Researcher: How does a small helical binder cover a greasy stretch of helices while also satisfying the polar and charged groups around it? The target is a Vibrio protein containing an RNA polymerase sigma factor 70 region 4 type 2 domain.

Target sequence: MSLKLTEPQCQGLLSLYSERDFPMKSREAVRLRLVDGLSYEQAQRRSGVSKRNIHRGARKLERAHQIMMATYGAETNS

Starting minibinder: SREEVESLLEEIARQNPDLSEREKRTLRRIAFAILEALRIVSARIKAAGAGGATPYEIYVAIVEEIARILRAQ

Backbone model:
């Protein structure tokens, strides 16, 4: 809901995580949430991944994105 | 800067007490890889004189460099 990514941003952030840390099924579910803008319920229905796991995965990407933006901002604006 | 990254990692840990130690280590590794990648990409952009790169292109370039850094570790 609060974070929306483009497809390349989402795939880029996902590439930072190993399969162990971010399994393939969760990657699709989180993409549905963060790129396509589906609700957690809709993403769960389409992917078969629980809402809890989708939320957990989305938070991983949100934290990585936050670090990216904070670090990028500090190097370019501060 | 390294200090700003350390402060950000502390803030994230404080806001997310449910993070496992492995997840914290992963975030730290990613954060410092981001810092190094930003340094490399920024130097490349300055050397090439490509002041017109969009924020999107810069984001993608940084992520690609992070992946290389993490793979080398």
């Amino acid at each position: 809901m609060s974070l929306k990514l483009t497809e390349p941003q989402c795939q880029g952030l996902l590439s930072l995580y190993s399969e162990r840390d971010f399994p393939m099924k969760s990657r699709e579910a989180v993409r549905l949430r963060l790129v396509d803008g589906l609700s957690y319920e809709q993403a769960q229905r389409r992917s078969g991944v629980s809402k809890r796991n989708i939320h957990r995965g989305a938070r991983k990407l949100e934290r990585a994105h936050q670090i990216m933006m904070a670090t990028y901002g500090a190097e370019t604006n501060s | 800067s390294r200090e700003e990254v350390e402060s950000l990692l502390e803030e994230i840990a404080r806001q997310n007490p449910d993070l496992s130690e492995r997840e914290k280590r992963t975030l730290r590794r990613i954060a410092f890889a981001i810092l190094e990648a930003l340094r490399i990409v920024s130097a490349r952009i300055k050397a090439a004189g490509a002041g017109g790169a969009t924020p999107y292109e810069i984001y993608v370039a940084i992520v690609e460099e992070i992946a290389r850094i993490l793979r080398a570790q």

Modeller: It has to match both shape and polarity. All structures and binding changes here come from a computational assessment of each interface, not from measurement. Each variant changes the binder and is compared with the baseline, the best design so far.

Researcher: What happens with R22Y and I62V?

Modeller: R22, on helix 2, forms a salt bridge with target D21 beside the like-charged R20. I62, on helix 3, touches target M68 and Y72. Predicted binding is about the same, so the baseline stays. Y22 hydrogen-bonds to D21 while V62 loses Y72, effects that may be small or may cancel.

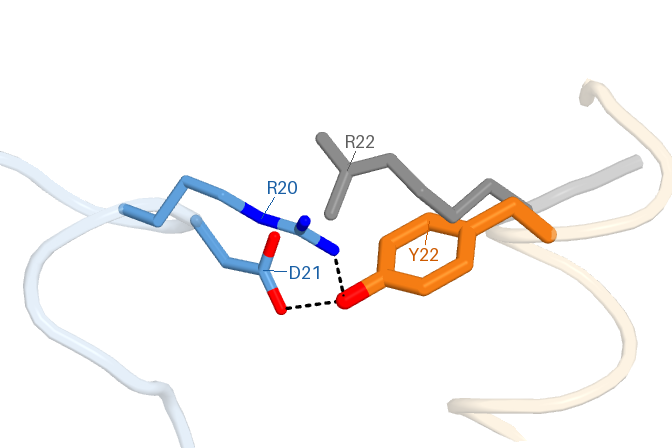
R22Y beside target R20 and D21, with the old side chain gray, the new one orange and target residues blue. These views use one predicted model apiece and draw its polar contacts as dashes; the text goes by what most predictions agree on, which may be fewer bonds.

Researcher: And I12L with L38I?

Modeller: I12, on helix 1, rests on target I67, and L38, on helix 2, meets target T71, Y72 and E75. The variant is predicted to bind about equally well and is not kept. L12 adds target R63 and I38 retains the same partners, suggesting both sites accept similar hydrophobic shapes.

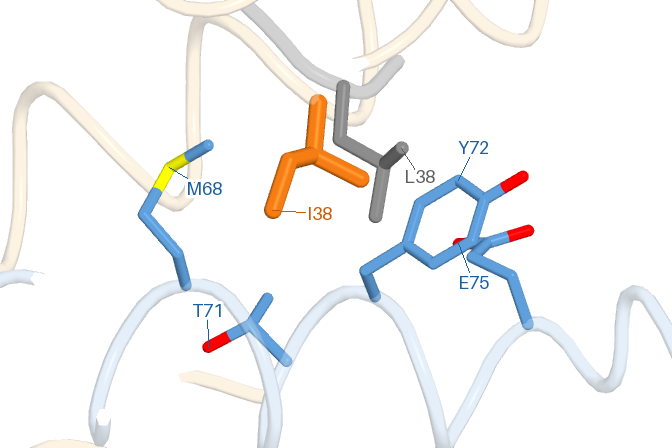
L38I with target M68, T71, Y72 and E75.

Researcher: What about I12S with L27I?

Modeller: I12 covers target I67, while L27, on helix 2, lies against target R63. This pair is predicted to bind worse. Its placement is uncertain, though serine plausibly gives up useful hydrophobic contact.

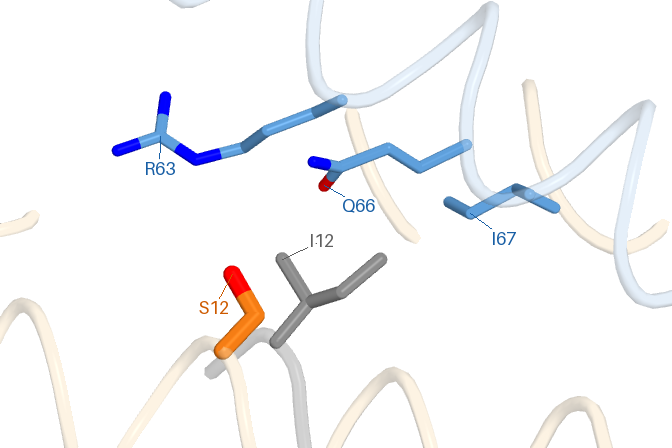
I12S with target R63, Q66 and I67.

Researcher: How do E23R and Y59R fare?

Modeller: E23, on helix 2, only grazes target K60 and R63. Y59, on helix 3, nestles among target Q9, H65, M68 and M69, hydrogen-bonding to H65. Predicted binding is far worse, with no reliable pose. A charge may suit the ring's site poorly, but the two changes are not separated.

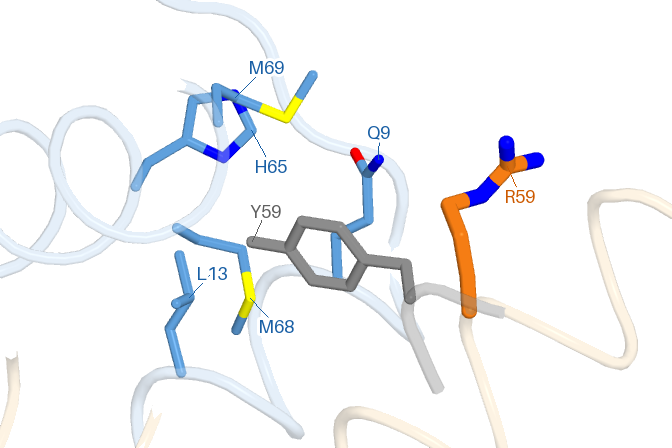
Y59R, overlaid on the baseline pose, with target Q9, H65, M68 and M69.

Researcher: And R22M with L27F?

Modeller: R22 pairs with target D21, and L27 leans on target R63. The variant is predicted to bind worse. Its contacts are unresolved, so the missing charge, the bulkier ring or both could be responsible.

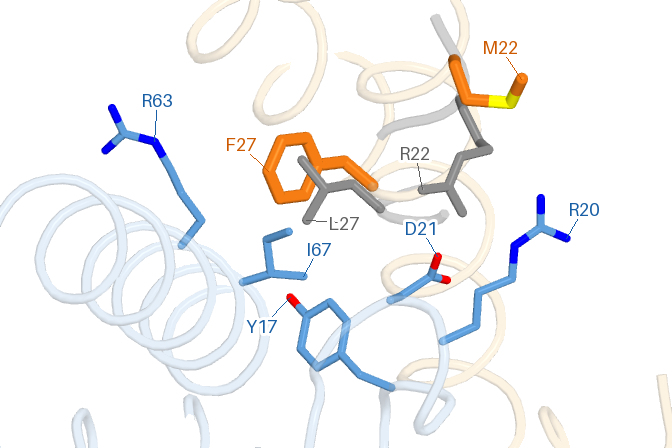
L27F and R22M with target R20, D21, R63 and I67.

Researcher: What do I34F and L70A do?

Modeller: I34, on helix 2, sits against target I67 and M68, while L70, on helix 3, brushes target L16. The design is predicted to bind worse and cannot be placed reliably. Phenylalanine may crowd the interface, or alanine may weaken the binder's own packing.

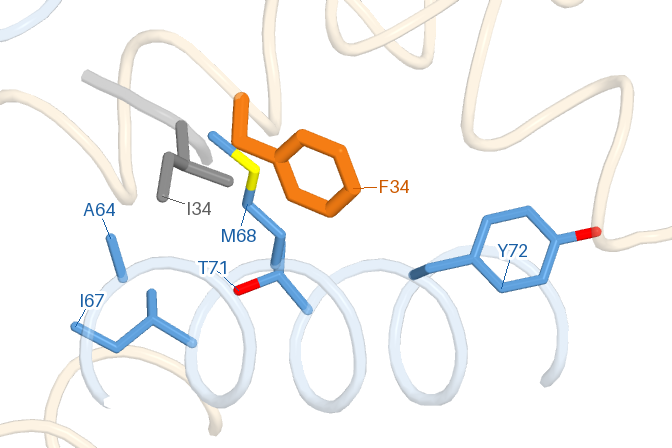
I34F with target A64, I67, M68 and T71.

Researcher: Suppose R22Y comes with I30Y.

Modeller: R22 bridges to target D21, and I30, also on helix 2, contacts target L16 and Y17. Predicted binding is worse, and the geometry is unclear. Since R22Y is tolerated in another pairing, suspicion falls on the larger, more polar side chain at 30.

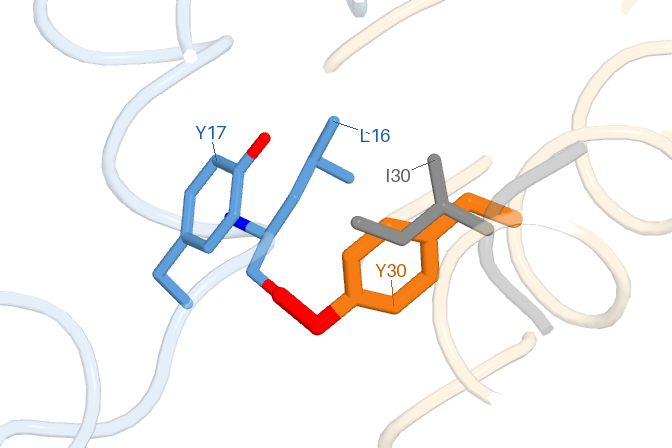
I30Y with target L16 and Y17.

Researcher: What about I12L with A31M?

Modeller: Both I12 and helix 2's A31 touch target I67. This combination is predicted to bind worse, without a dependable pose. I12L is tolerated alongside L38I, so methionine probably needs more room than position 31 offers.

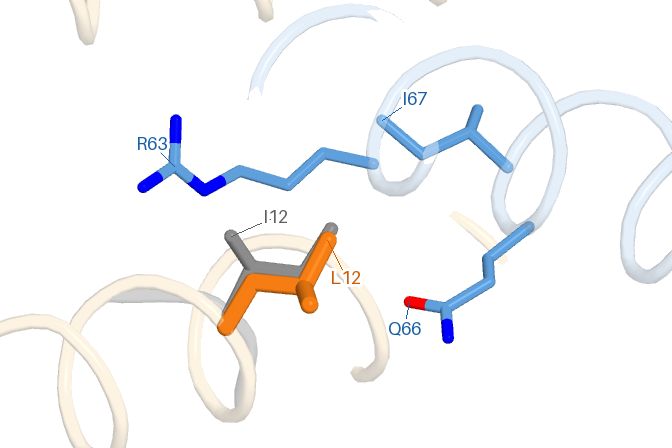
I12L with target R63, Q66 and I67.

Researcher: And Y59A alone?

Modeller: That removes the ring lying among target Q9, H65, M68 and M69. The variant is predicted to bind far worse. No trustworthy pose emerges, but this single change isolates the tyrosine's importance, probably because a methyl group cannot replace its broad packing.

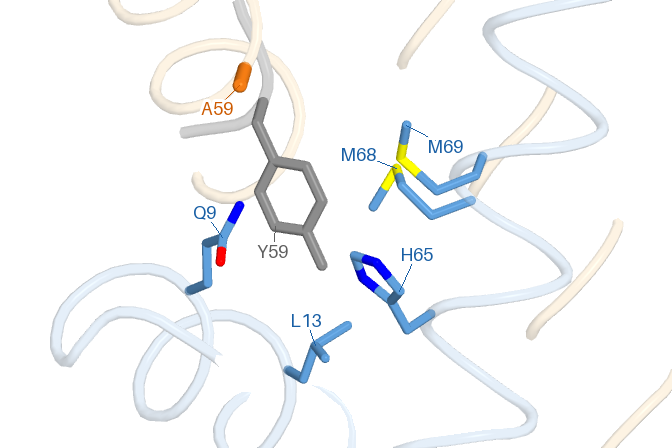
Y59A, overlaid on the baseline pose, with target Q9, H65, M68 and M69.

Researcher: How about E23K with V63R?

Modeller: E23 hardly reaches target K60 and R63, while V63, on helix 3, lies over target G12. Binding is predicted to be far worse, and the arrangement is uncertain. Glycine lets a helix approach closely, which may leave an arginine's charge poorly solvated, though E23K could contribute.

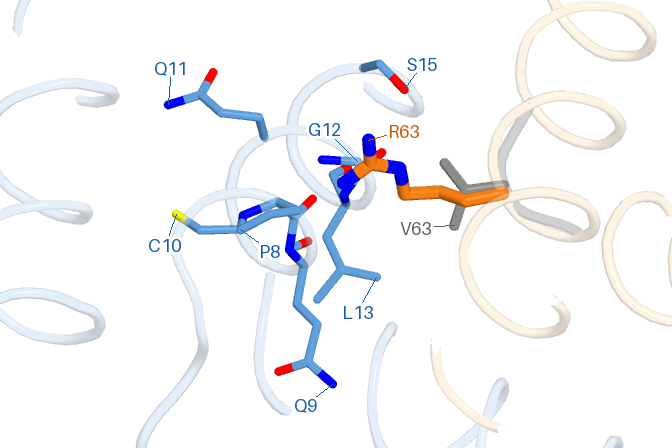
V63R, overlaid on the baseline pose, with target Q9, G12, L13 and S15.

Researcher: What of E4W with Y59L?

Modeller: E4, on helix 1, skims target A74, and Y59 occupies the site by target H65 and M68. This variant is predicted to bind far worse, with no settled pose. Given Y59A, losing the aromatic ring is the likelier cause, even with a hydrophobic replacement.

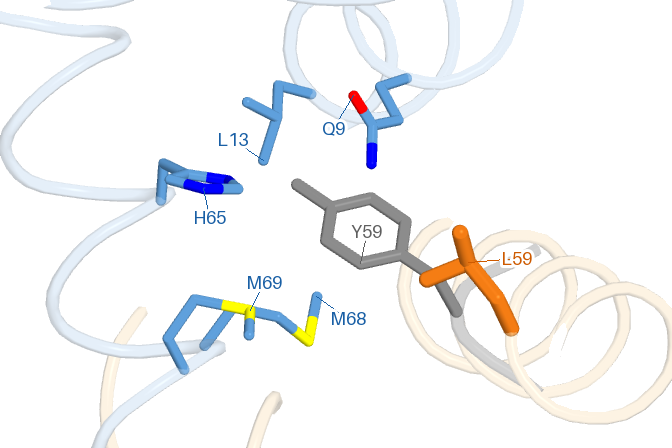
Y59L, overlaid on the baseline pose, with target Q9, H65, M68 and M69.

Researcher: And V63F by itself?

Modeller: V63 rests on target G12. Predicted binding is essentially unchanged, so valine stays. F63 spreads over target G12, L13, L16 and M68, and binder E23 gains a salt bridge to target R56. However, binder Y59 loses its H65 hydrogen bond and its M68 contact, perhaps offsetting those gains.

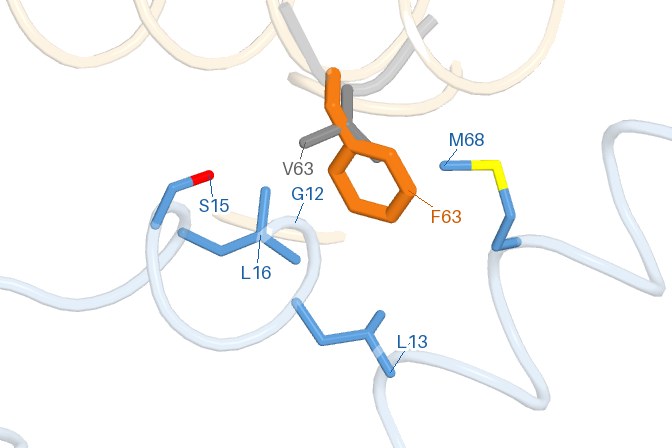
V63F with target G12, L13, L16 and M68.

Researcher: What does A31D do?

Modeller: The methyl of A31 faces target I67. With aspartate, the design is predicted to bind worse. The new contacts are uncertain, but a carboxylate pressed against isoleucine would likely shed water without gaining a polar partner.

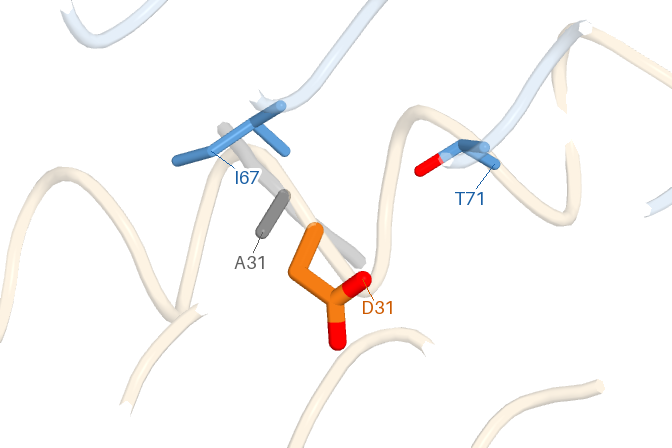
A31D with target I67 and T71.

Researcher: And L19R?

Modeller: L19, in the loop after helix 1, lies along target R63. Predicted binding is worse. There is no clear pose to inspect, although repulsion between two arginines is a reasonable inference.

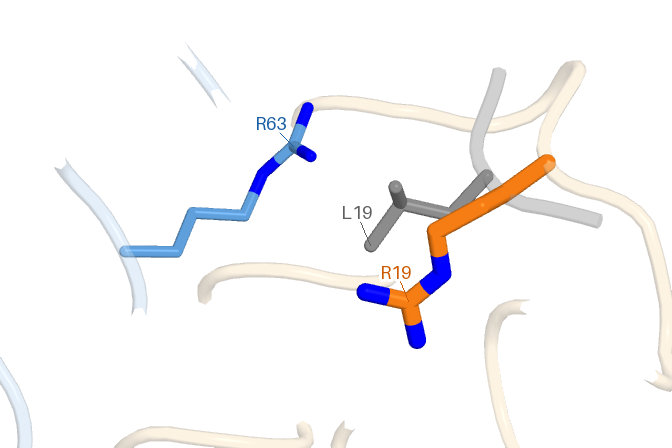
L19R with target R63.

Researcher: How do L9F and D18V fare?

Modeller: L9, on helix 1, has only glancing contact with target I67, and loop residue D18 forms a salt bridge with target R59. The pair is predicted to bind worse, so the starting design remains the baseline. With the pose unresolved, either the lost charge or the added bulk could explain it.

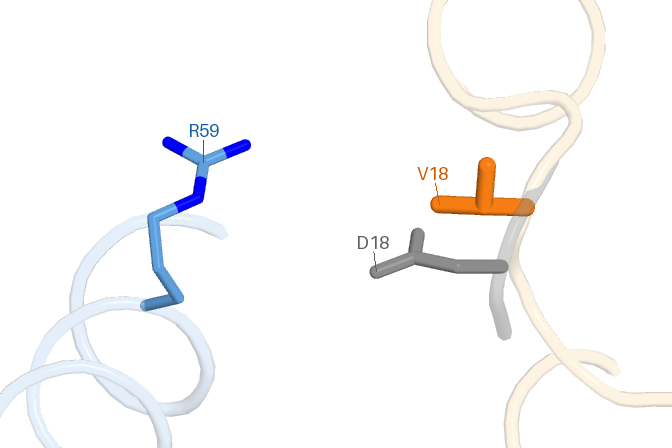
D18V with target R59.

Researcher: What about E4H with L38I?

Modeller: E4 just reaches target A74, and L38 contacts target T71, Y72 and E75. This variant is predicted to bind far better, and both changes enter the baseline. H4 lies against target A70, T71 and A74, while I38 keeps leucine's partners. Binder L27 also gains target I67, and binder L35 and R39 reach target E75. Since L38I makes little difference when paired with I12L, histidine's added coverage is the likelier driver, but no variant isolates it.

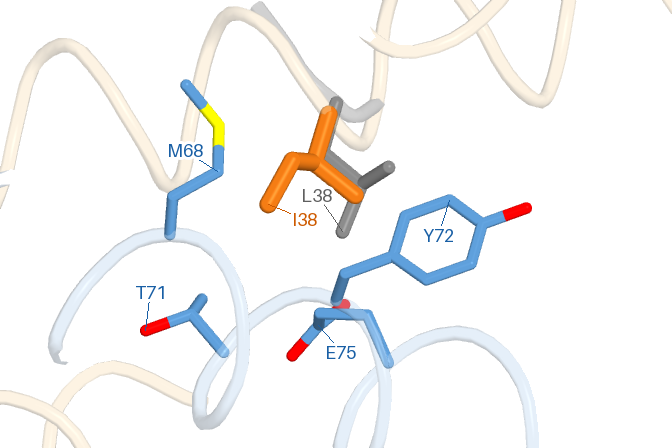
L38I with target M68, T71, Y72 and E75.

Researcher: And Y56E on that baseline?

Modeller: Y56, on helix 3, rests against target P8. With glutamate, the design is predicted to bind far better, and the change is carried forward. E56 hydrogen-bonds to target T6 and Q9 and lies against T6. Binder L8 also gains target A70, and binder V63 gains target M68. This polar edge apparently rewards a hydrogen-bond acceptor more than a ring on proline.

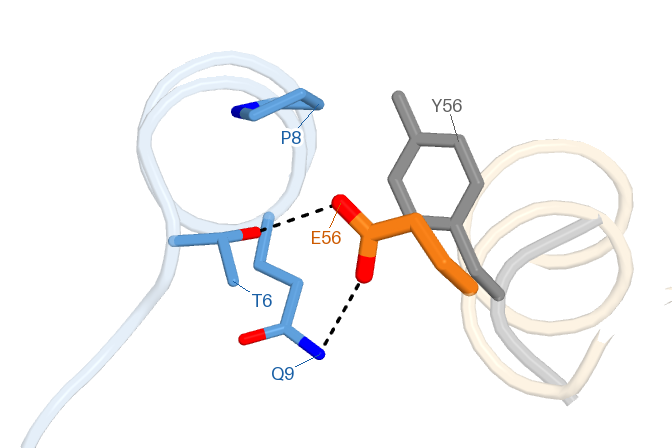
Y56E with target T6, P8 and Q9.

Researcher: What happens with S42L and I66A?

Modeller: S42, on helix 2, scarcely meets target Y72 and T76, while I66, on helix 3, contacts target L16 and M68. The pair is predicted to bind better and becomes the baseline. L42 settles against Y72 and T76, whereas A66 only brushes L16. Binder I12, T26 and Y59 gain target Q66, Y17 and L13, respectively. In exchange, binder L27 loses target I67, Y59 loses target M69, and E56 loses its hydrogen bond to target Q9. Leucine may extend the hydrophobic surface while alanine lets the helices resettle, but their shares are unknown.

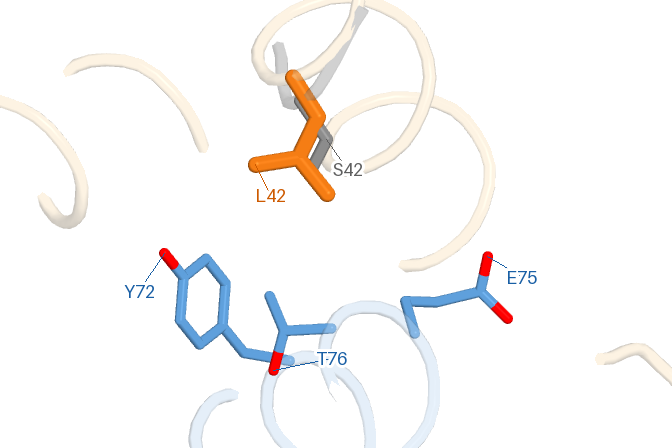
S42L with target Y72, E75 and T76.

Researcher: And R22Y with E56D?

Modeller: R22 touches target R20 and pairs with D21, while E56 hydrogen-bonds to target T6. Predicted binding is about level, so neither change is kept. Y22 hydrogen-bonds to D21, and D56 to target T6 and Q9. Binder V63 trades target L13 and L16 for M68. Both changed sites seem to accept alternative polar partners.

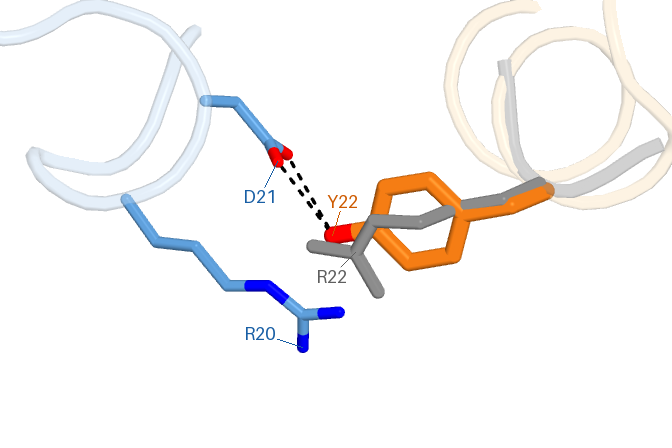
R22Y with target R20 and D21.

Researcher: Which design comes out best overall?

Modeller: The one carrying E4H, L38I, S42L, Y56E and I66A, which is predicted to bind far better than the start.

Its sequence: SREHVESLLEEIARQNPDLSEREKRTLRRIAFAILEAIRIVLARIKAAGAGGATPEEIYVAIVEEAARILRAQ

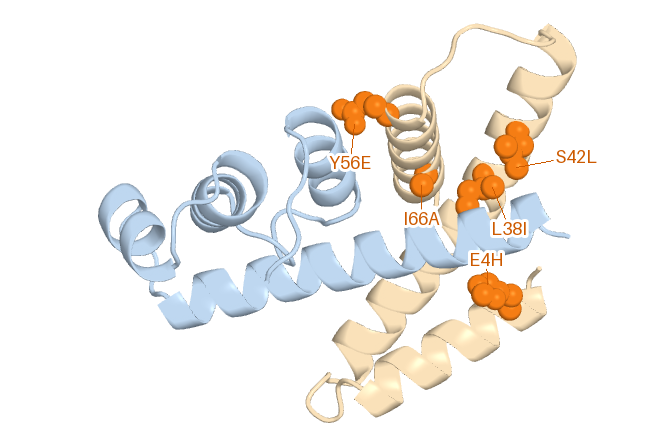
The final complex, with the target pale blue, the binder pale orange and side chains that differ from the start as orange spheres.

Researcher: So what does this target want from a binder?

Modeller: The predictions favor a closely fitted hydrophobic center. Binder Y59 sits against target H65 and M68, and every variant replacing it is predicted to bind far worse. Binder L8, I12, A31 and I34 surround target I67, binder I30 covers target L16 and Y17, and binder L19 and L27 lie along target R63.

At the edges, they favor an acidic side chain at binder position 56, near target T6. They also favor histidine at 4, near target A70 and A74, together with isoleucine at 38, and leucine at 42, near target Y72 and T76, together with alanine at 66. Position 22 seems to accept arginine or tyrosine as a partner for target D21.

They argue against arginine at binder position 19 and aspartate at 31. Less certainly, because the changes come in pairs, they also disfavor arginine at 63, serine at 12, losing the acid at 18, and extra bulk at 27, 30, 31 or 34.